Researcher: The target is a dinitrogenase iron-molybdenum cofactor biosynthesis domain-containing protein from Ignavibacteriota: MKIAICSLSECKYSIIANSISETKYILIYDFIENKVIEKITNNFLNSPSSEIFCAQLLISKGISAVVCQNFEDNAKKLFDAANIQVIEDIQNMMV

The starting design is an 89-residue minibinder: MSILEEFKEFLSKHMSRENIEKLKKQLEELVKKAENGNPTSDDFYEVFGSMPPALLNLIIEFMSENEFDHESLLKFLKEFLEVIEELLS

Backbone model:
């Protein structure tokens, strides 16, 4: 089982990003391997395309859930349609 | 094979002509909005929200291989539109 963590940093002591479009990094965590297996840089930061491109990219990674403080409406629609659990969490400052 | 050639091949193998023409119209509208103003996330959702993930990944990979900024976005959209026009010609 893999989850995506929207993060402002590359390390496991990451600050959760405010939203999908504003995330600087996305960390793919694998519960079987108990570690981050992939680190994605958001190359679309500051673009109006960021929300959609990040959401679709994550769907292509085969994740079960995505963690962010908040989710924009279109990202939620895309994740819901793909059966990806949306987790809104502002308290996880540490992995 | 280049990423644009892979994009063209994907379209020809996996999409009907009707759906390719629909994508062309959607991209034309997005380009017009990008030229005349500041397109929104809703505008990108209309075009890319229902796009097969494999196809979108080719587009994202192409854009990531080039410097991405606001001006580059319009250039990339026009390049994808040109490929579609070649396919339909």
């Amino acid at each position: 089982m893999k989850i995506a963590i929207c993060s402002l940093s590359e390390c496991k002591y990451s600050i959760i990003a405010n939203s999908i479009s504003e995330t600087k990094y996305i960390l793919i965590y694998d519960f079987i391997e108990n570690k981050v297996i992939e680190k994605i840089t958001n190359n679309f930061l500051n673009s109006p395309s960021s929300e959609i491109f990040c959401a679709q990219l994550l769907i292509s990674k085969g994740i079960s859930a995505v963690v962010c403080q908040n989710f924009e409406d279109n990202a939620k629609k895309l994740f819901d349609a793909a059966n990806i659990q949306v987790i809104e969490d502002i308290q996880n400052m540490m992995v | 094979m280049s990423i644009l050639e892979e994009f063209k091949e994907f379209l020809s193998k996996h999409m009907s002509r009707e759906n390719i023409e629909k994508l062309k119209k959607q991209l034309e509208e997005l380009v017009k909005k990008a030229e005349n103003g500041n397109p929104t996330s809703d505008d990108f959702y209309e075009v890319f929200g229902s796009m097969p993930p494999a196809l979108l990944n080719l587009i994202i990979e192409f854009m990531s291989e080039n410097e991405f900024d606001h001006e580059s976005l319009l250039k990339f959209l026009k390049e994808f539109l040109e490929v579609i026009e070649e396919l339909l010609s």

How does it sit?

Modeller: All structures and outcomes here are computed, not measured. Binder helix 3 lays F44, Y45 and F48 across target P48, I52, F53 and L78, while helix 4 covers target F44, F53 and Q56. Residues are the binder's unless marked as the target's.

Researcher: Loop residue N66 has no steady target contact. Does the N66E mutant retain less predicted affinity than the starting design?

Modeller: No, about the same, so the start remains the running best. Glutamate finds no partner either, probably explaining the indifference.

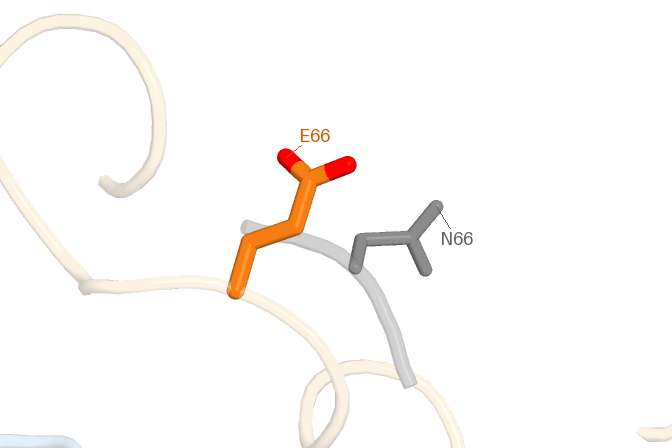
N66E, with the old binder laid onto the new pose: old side chain gray, new orange, and no target residue (otherwise blue) close enough to draw. Each close-up shows one of several predicted models, with close polar atoms joined by dashes; the text counts only contacts that most of the models share.

Researcher: I only have budget for predicted improvements. Does F68M, in a loop resting on target F44, qualify?

Modeller: It doesn't; predicted binding is flat. Methionine keeps that contact, so an aromatic ring seems unnecessary.

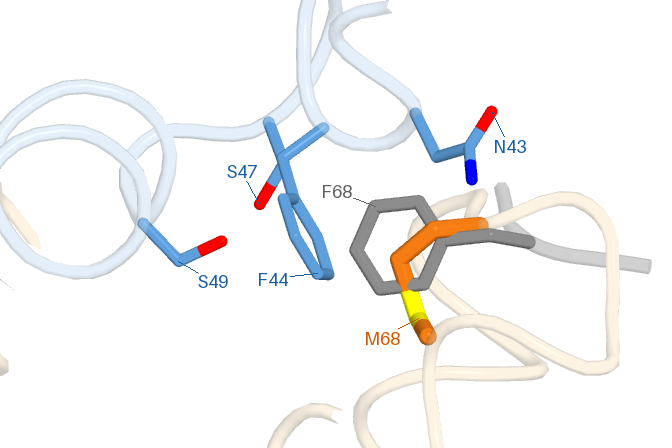
F68M beside target N43, F44, S47 and S49.

Researcher: D42, on helix 3, hydrogen-bonds to target N74. Is the predicted effect of D42L positive, negative or null?

Modeller: Strongly negative, with no reliable bound arrangement. Leucine's side chain cannot hydrogen-bond, suggesting that this polar link helps position the helix.

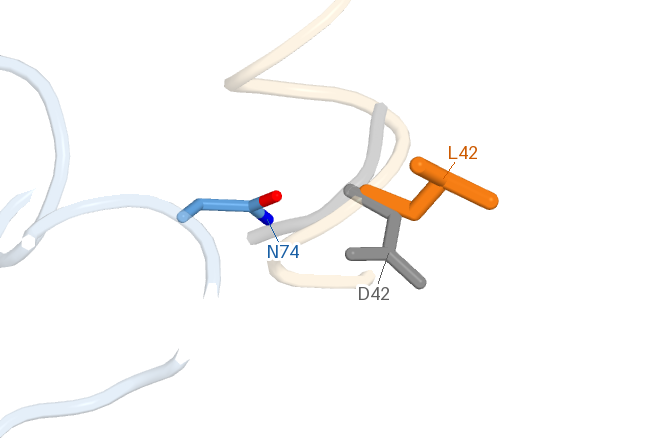
D42L laid onto the earlier pose, beside target N74.

Researcher: Y45 touches target I52, N74 and L78; L56, target F53 and Q56; F68, target F44; and V83, nothing steadily. Explain whether Y45F, L56I, F68M and V83I together gain or lose affinity.

Modeller: Neither; predicted affinity is conserved, and none is kept. F45 adds target K77, while I56 loses target F53, which I59 picks up. These conservative changes seem to redistribute the packing.

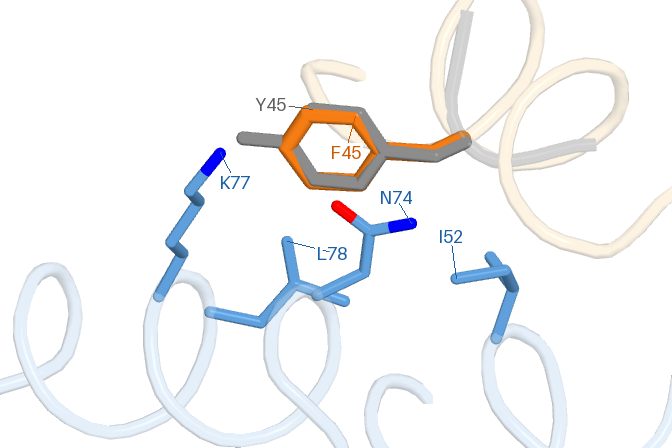
Y45F among target I52, N74, K77 and L78.

Researcher: Take Y45F, L56T and F68Q at those same interface positions, plus L73E on helix 5, where leucine grazes target S47. Does this mutant retain less affinity?

Modeller: No, it is predicted to hold more and becomes the running best. E73 hydrogen-bonds to target S47 and S49. Q68 still meets target F44 and bonds backbone to backbone with target N43. F45 adds target K77, and T56 keeps target Q56. Carboxylate suits serine hydroxyls, so the new bonds may help, but no substitution is isolated.

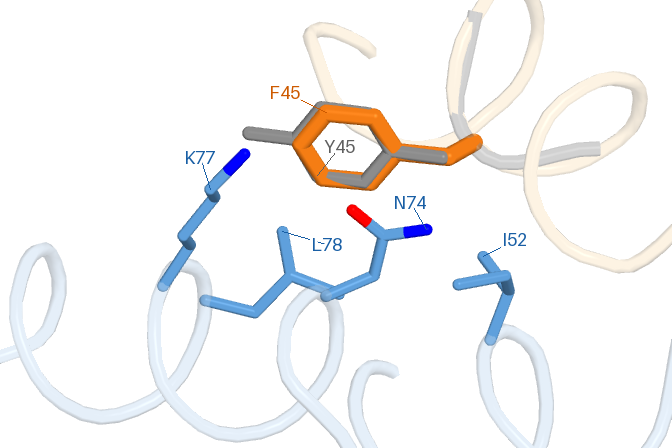
Y45F with target I52, N74, K77 and L78.

Researcher: On helix 4, T56 lies against target Q56 and N57 against target S60. Does T56R with N57D earn a place in my budget?

Modeller: It doesn't; predicted binding falls. Both new residues hydrogen-bond to target Q56, but F48's backbone bond to it disappears, as does some packing. The new bonds may simply displace better contacts.

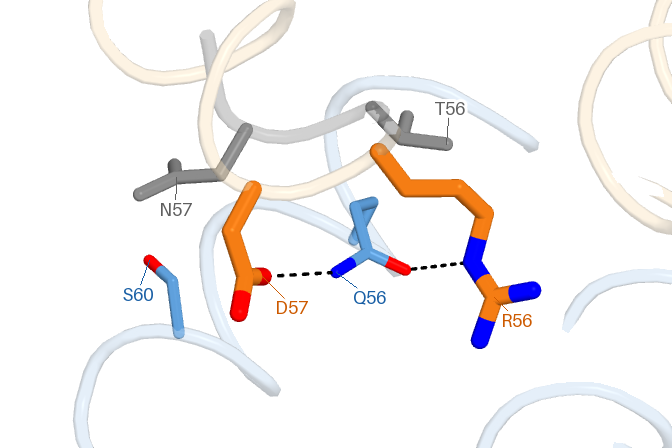
T56R and N57D near target Q56 and S60, with the old binder laid onto the new pose.

Researcher: In the loops, T40 skims target P48, and Q68 holds target N43 and F44. Is T40I with Q68H positive, negative or null?

Modeller: Strongly negative in prediction, leaving no trustworthy pose. Disturbing Q68's backbone bond is one possibility, but either substitution could be responsible.

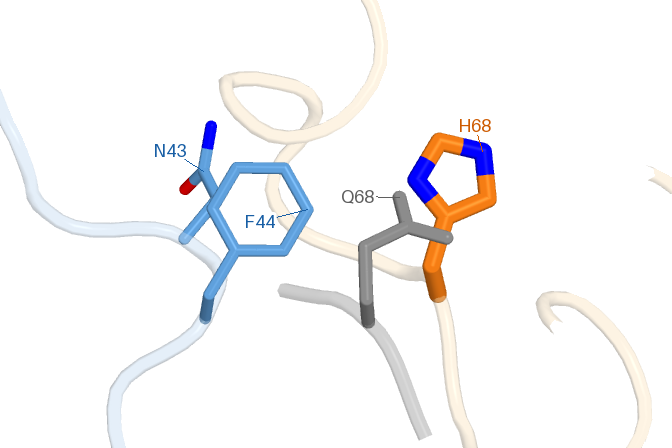
Q68H laid onto the earlier pose, beside target N43 and F44.

Researcher: S41 bonds to target E51, and S64 to target N43. P53 contacts target I59 and S60; M63, target F44 and F53. Do S41A, P53I, M63L and S64A together gain or lose affinity?

Modeller: They lose predicted affinity. I53 and L63 still pack, but the hydrogen bonds at both serine positions vanish, along with Q68's backbone bond. Those polar losses plausibly matter.

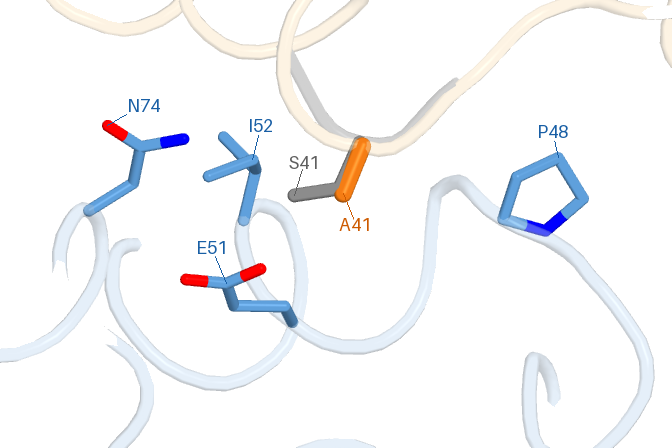
S41A near target P48, E51, I52 and N74.

Researcher: F48 meets target F53 and bonds through backbone to target Q56; E73 bonds to target S47 and S49. Does F48H with E73Y retain less affinity?

Modeller: Yes, far less is predicted. Histidine keeps F48's contacts, but tyrosine loses the serines and only brushes target F53. Backbone bonds to target N43 also go. Lost hydrogen bonding and a more polar ring at 48 could both contribute.

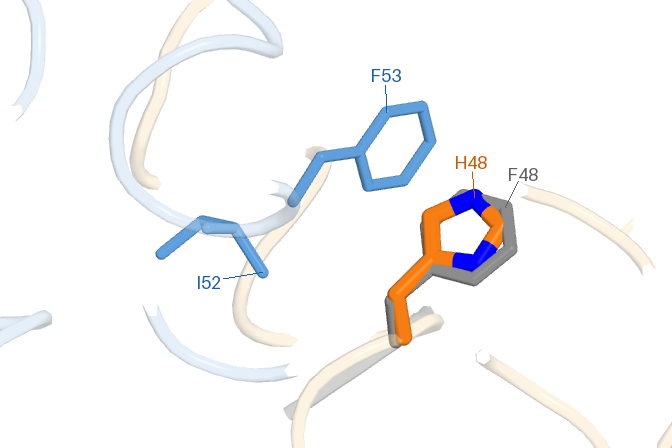
F48H beside target I52 and F53.

Researcher: Loop residue E67 hydrogen-bonds to target N46. Does E67P qualify as an improvement?

Modeller: It doesn't; predicted binding is flat, so E67 stays. Proline makes no lasting contact, though stiffening the loop might offset the lost bond.

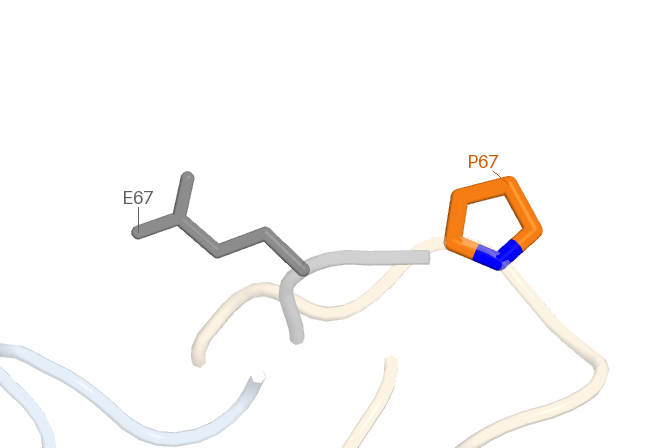
E67P, with the old binder laid onto the new pose and no target residue close enough to draw.

Researcher: F44 covers target P48, S49, I52 and F53, and F48 holds target F53 and Q56. G49 and M51 make only glancing contacts, including target Q56. What is the effect of F44H, F48Y, G49M and M51L?

Modeller: Negative, as modelled. H44 keeps only target P48, Y48 loses the backbone bond, and neither M49 nor L51 adds firm contact. More polar rings probably suit this hydrophobic patch less well.

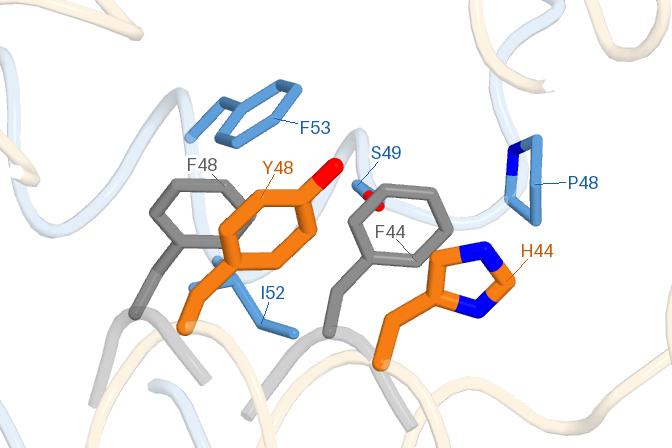
F44H and F48Y against target P48, S49, I52 and F53.

Researcher: S41, D42 and E67 bond to target E51, N74 and N46 respectively, while M51 grazes target Q56. Explain whether S41P, D42F, M51L and E67A gain or lose affinity.

Modeller: Together they lose much predicted affinity, and the pose becomes uncertain. Removing the hydrogen-bonding side chains on helix 3 is a likely cause, echoing D42L.

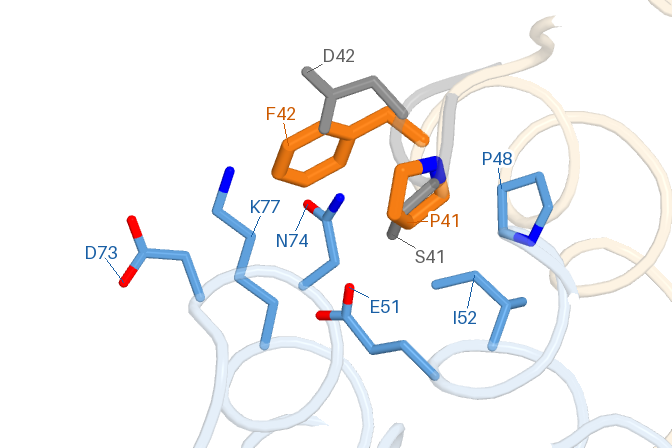
S41P and D42F laid onto the earlier pose, near target E51, I52, N74 and K77.

Researcher: P53 rests on target I59 and S60, while L77, on helix 5, has no steady contact. Does P53Q with L77F retain less affinity?

Modeller: No, it is predicted to hold far more and becomes the running best. Q53 hydrogen-bonds to target Q56, and F77 reaches target F53. S41 also gains a bond to target N74, and E61 to target S60. Amide pairing and aromatic packing may both help; their shares are unknown.

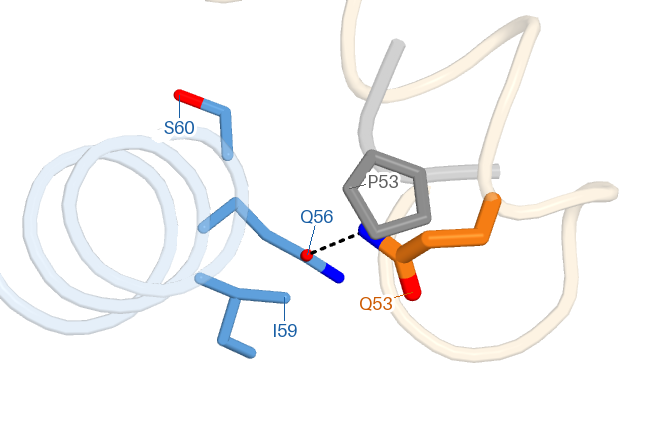
P53Q beside target Q56, I59 and S60.

Researcher: S41 now bonds to target E51 and N74, and Q68 holds target N43 and F44. E65 skims target N43; D69, target N46 and S47. Do S41K, E65F, Q68L and D69K merit my budget?

Modeller: They don't; predicted binding drops sharply. K41 forms a salt bridge with target E72 but loses serine's bonds. L68 and F65 merely brush target N43, and K69 has no partner. The bridge apparently cannot repay the losses.

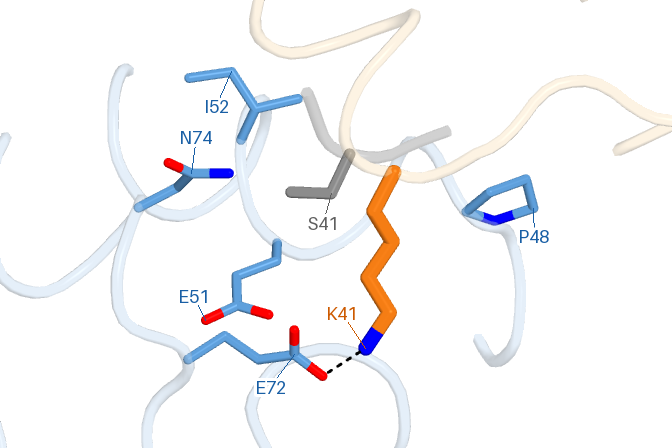
S41K among target P48, E51, I52, E72 and N74.

Researcher: E67 still bonds to target N46. Is E67L positive, negative or null?

Modeller: Strongly negative in prediction. Leucine hardly reaches target N43, and the bonds from S41 to target N74 and E61 to target S60 disappear. Proline tolerated losing glutamate's bond, so a wider shift seems the likelier cause.

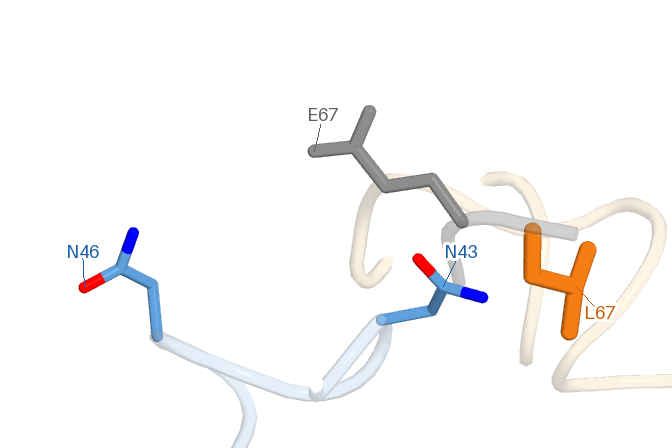
E67L near target N43 and N46.

Researcher: S41 and D42 supply the bonds to target E51 and N74, F44 covers the patch around target I52, and F77 meets target F53. Do S41N, D42S, F44M and F77M gain or lose affinity?

Modeller: They lose predicted affinity. N41 and S42 drop those bonds, M44 misses target P48, and M77 scarcely meets target F53. Similar polarity seems insufficient without matching shape and reach.

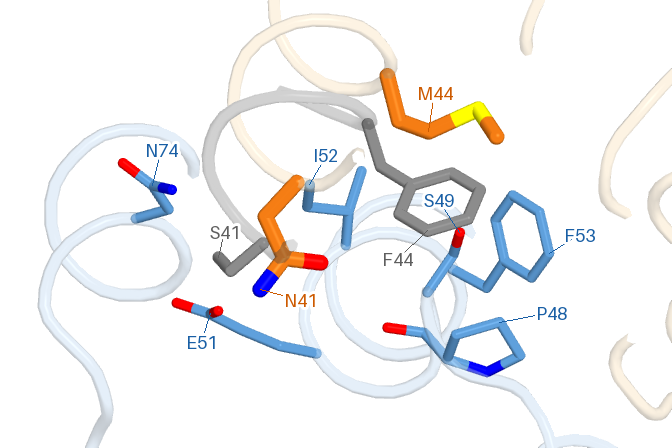
F44M and S41N with target P48, S49, E51, I52, F53 and N74.

Researcher: With F44 lying on target P48, S49, I52 and F53, does F44E alone retain less affinity?

Modeller: Yes, less is predicted. Glutamate hydrogen-bonds to target S49 and keeps target I52, but leaves target P48 and F53. A charge probably substitutes poorly for broad nonpolar packing.

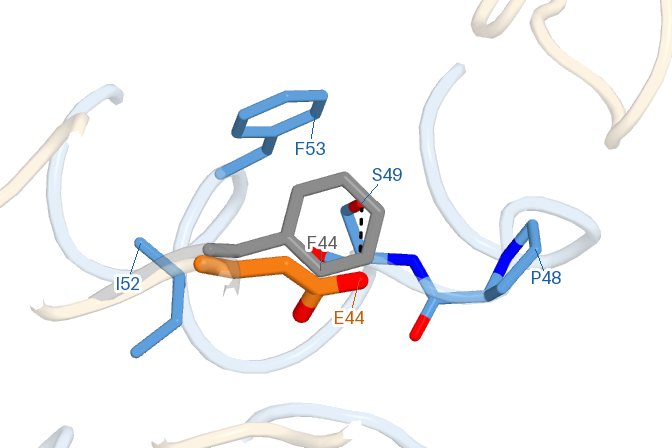
F44E against target P48, S49, I52 and F53.

Researcher: Does E67P qualify on this running best, where E67 bonds to target N46?

Modeller: It qualifies; predicted binding rises, and it is kept. Proline trades that bond for packing against target N43. It was neutral before P53Q and L77F, so its value seems to depend on how the surrounding interface sits.

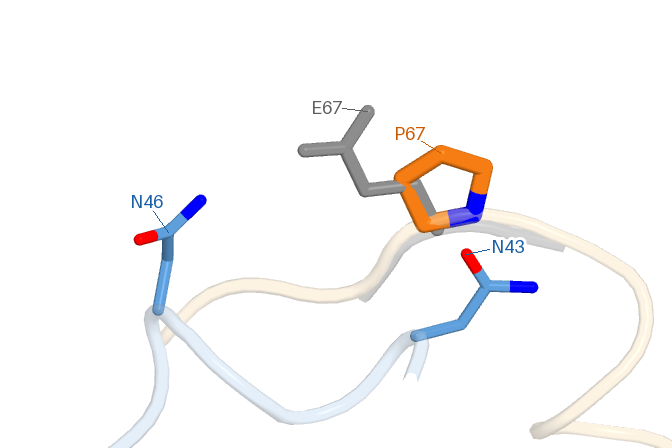
E67P beside target N43 and N46.

Researcher: Which design is best overall?

Modeller: That one, predicted to bind far better than the start. It carries Y45F, P53Q, L56T, E67P, F68Q, L73E and L77F: MSILEEFKEFLSKHMSRENIEKLKKQLEELVKKAENGNPTSDDFFEVFGSMPQALTNLIIEFMSENPQDHESELKFFKEFLEVIEELLS

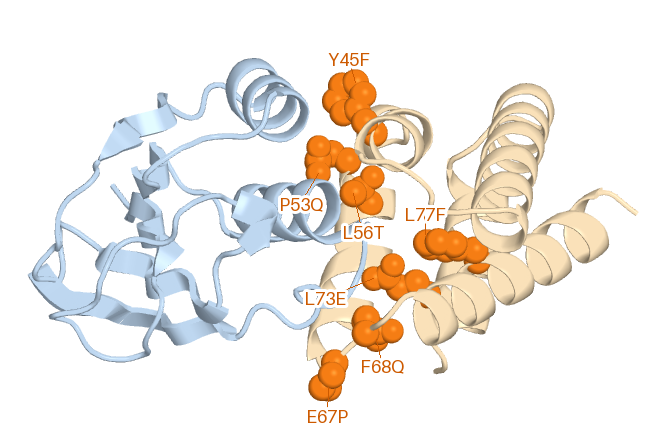
The final complex, target pale blue and binder pale orange, with side chains changed from the start as orange spheres.

Researcher: What does this target want from a binder?

Modeller: The predictions favor a hydrophobic centre: phenylalanines at 44, 45, 48 and 77 covering target P48, I52, F53 and L78, with I60 against target F44 and F53. Around it they favor well-placed hydrogen bonds: S41 to target E51 and N74, D42 to target N74, Q53 to target Q56, E61 to target S60, E73 to target S47 and S49, and Q68's backbone to target N43. Proline suits 67 in this setting.

They disfavor leucine at 42 or 67, glutamate at 44 and, on evidence from combined substitutions only, replacing S41 or putting polar rings in the centre. A new hydrogen bond or salt bridge is not expected to help when established contacts are lost with it.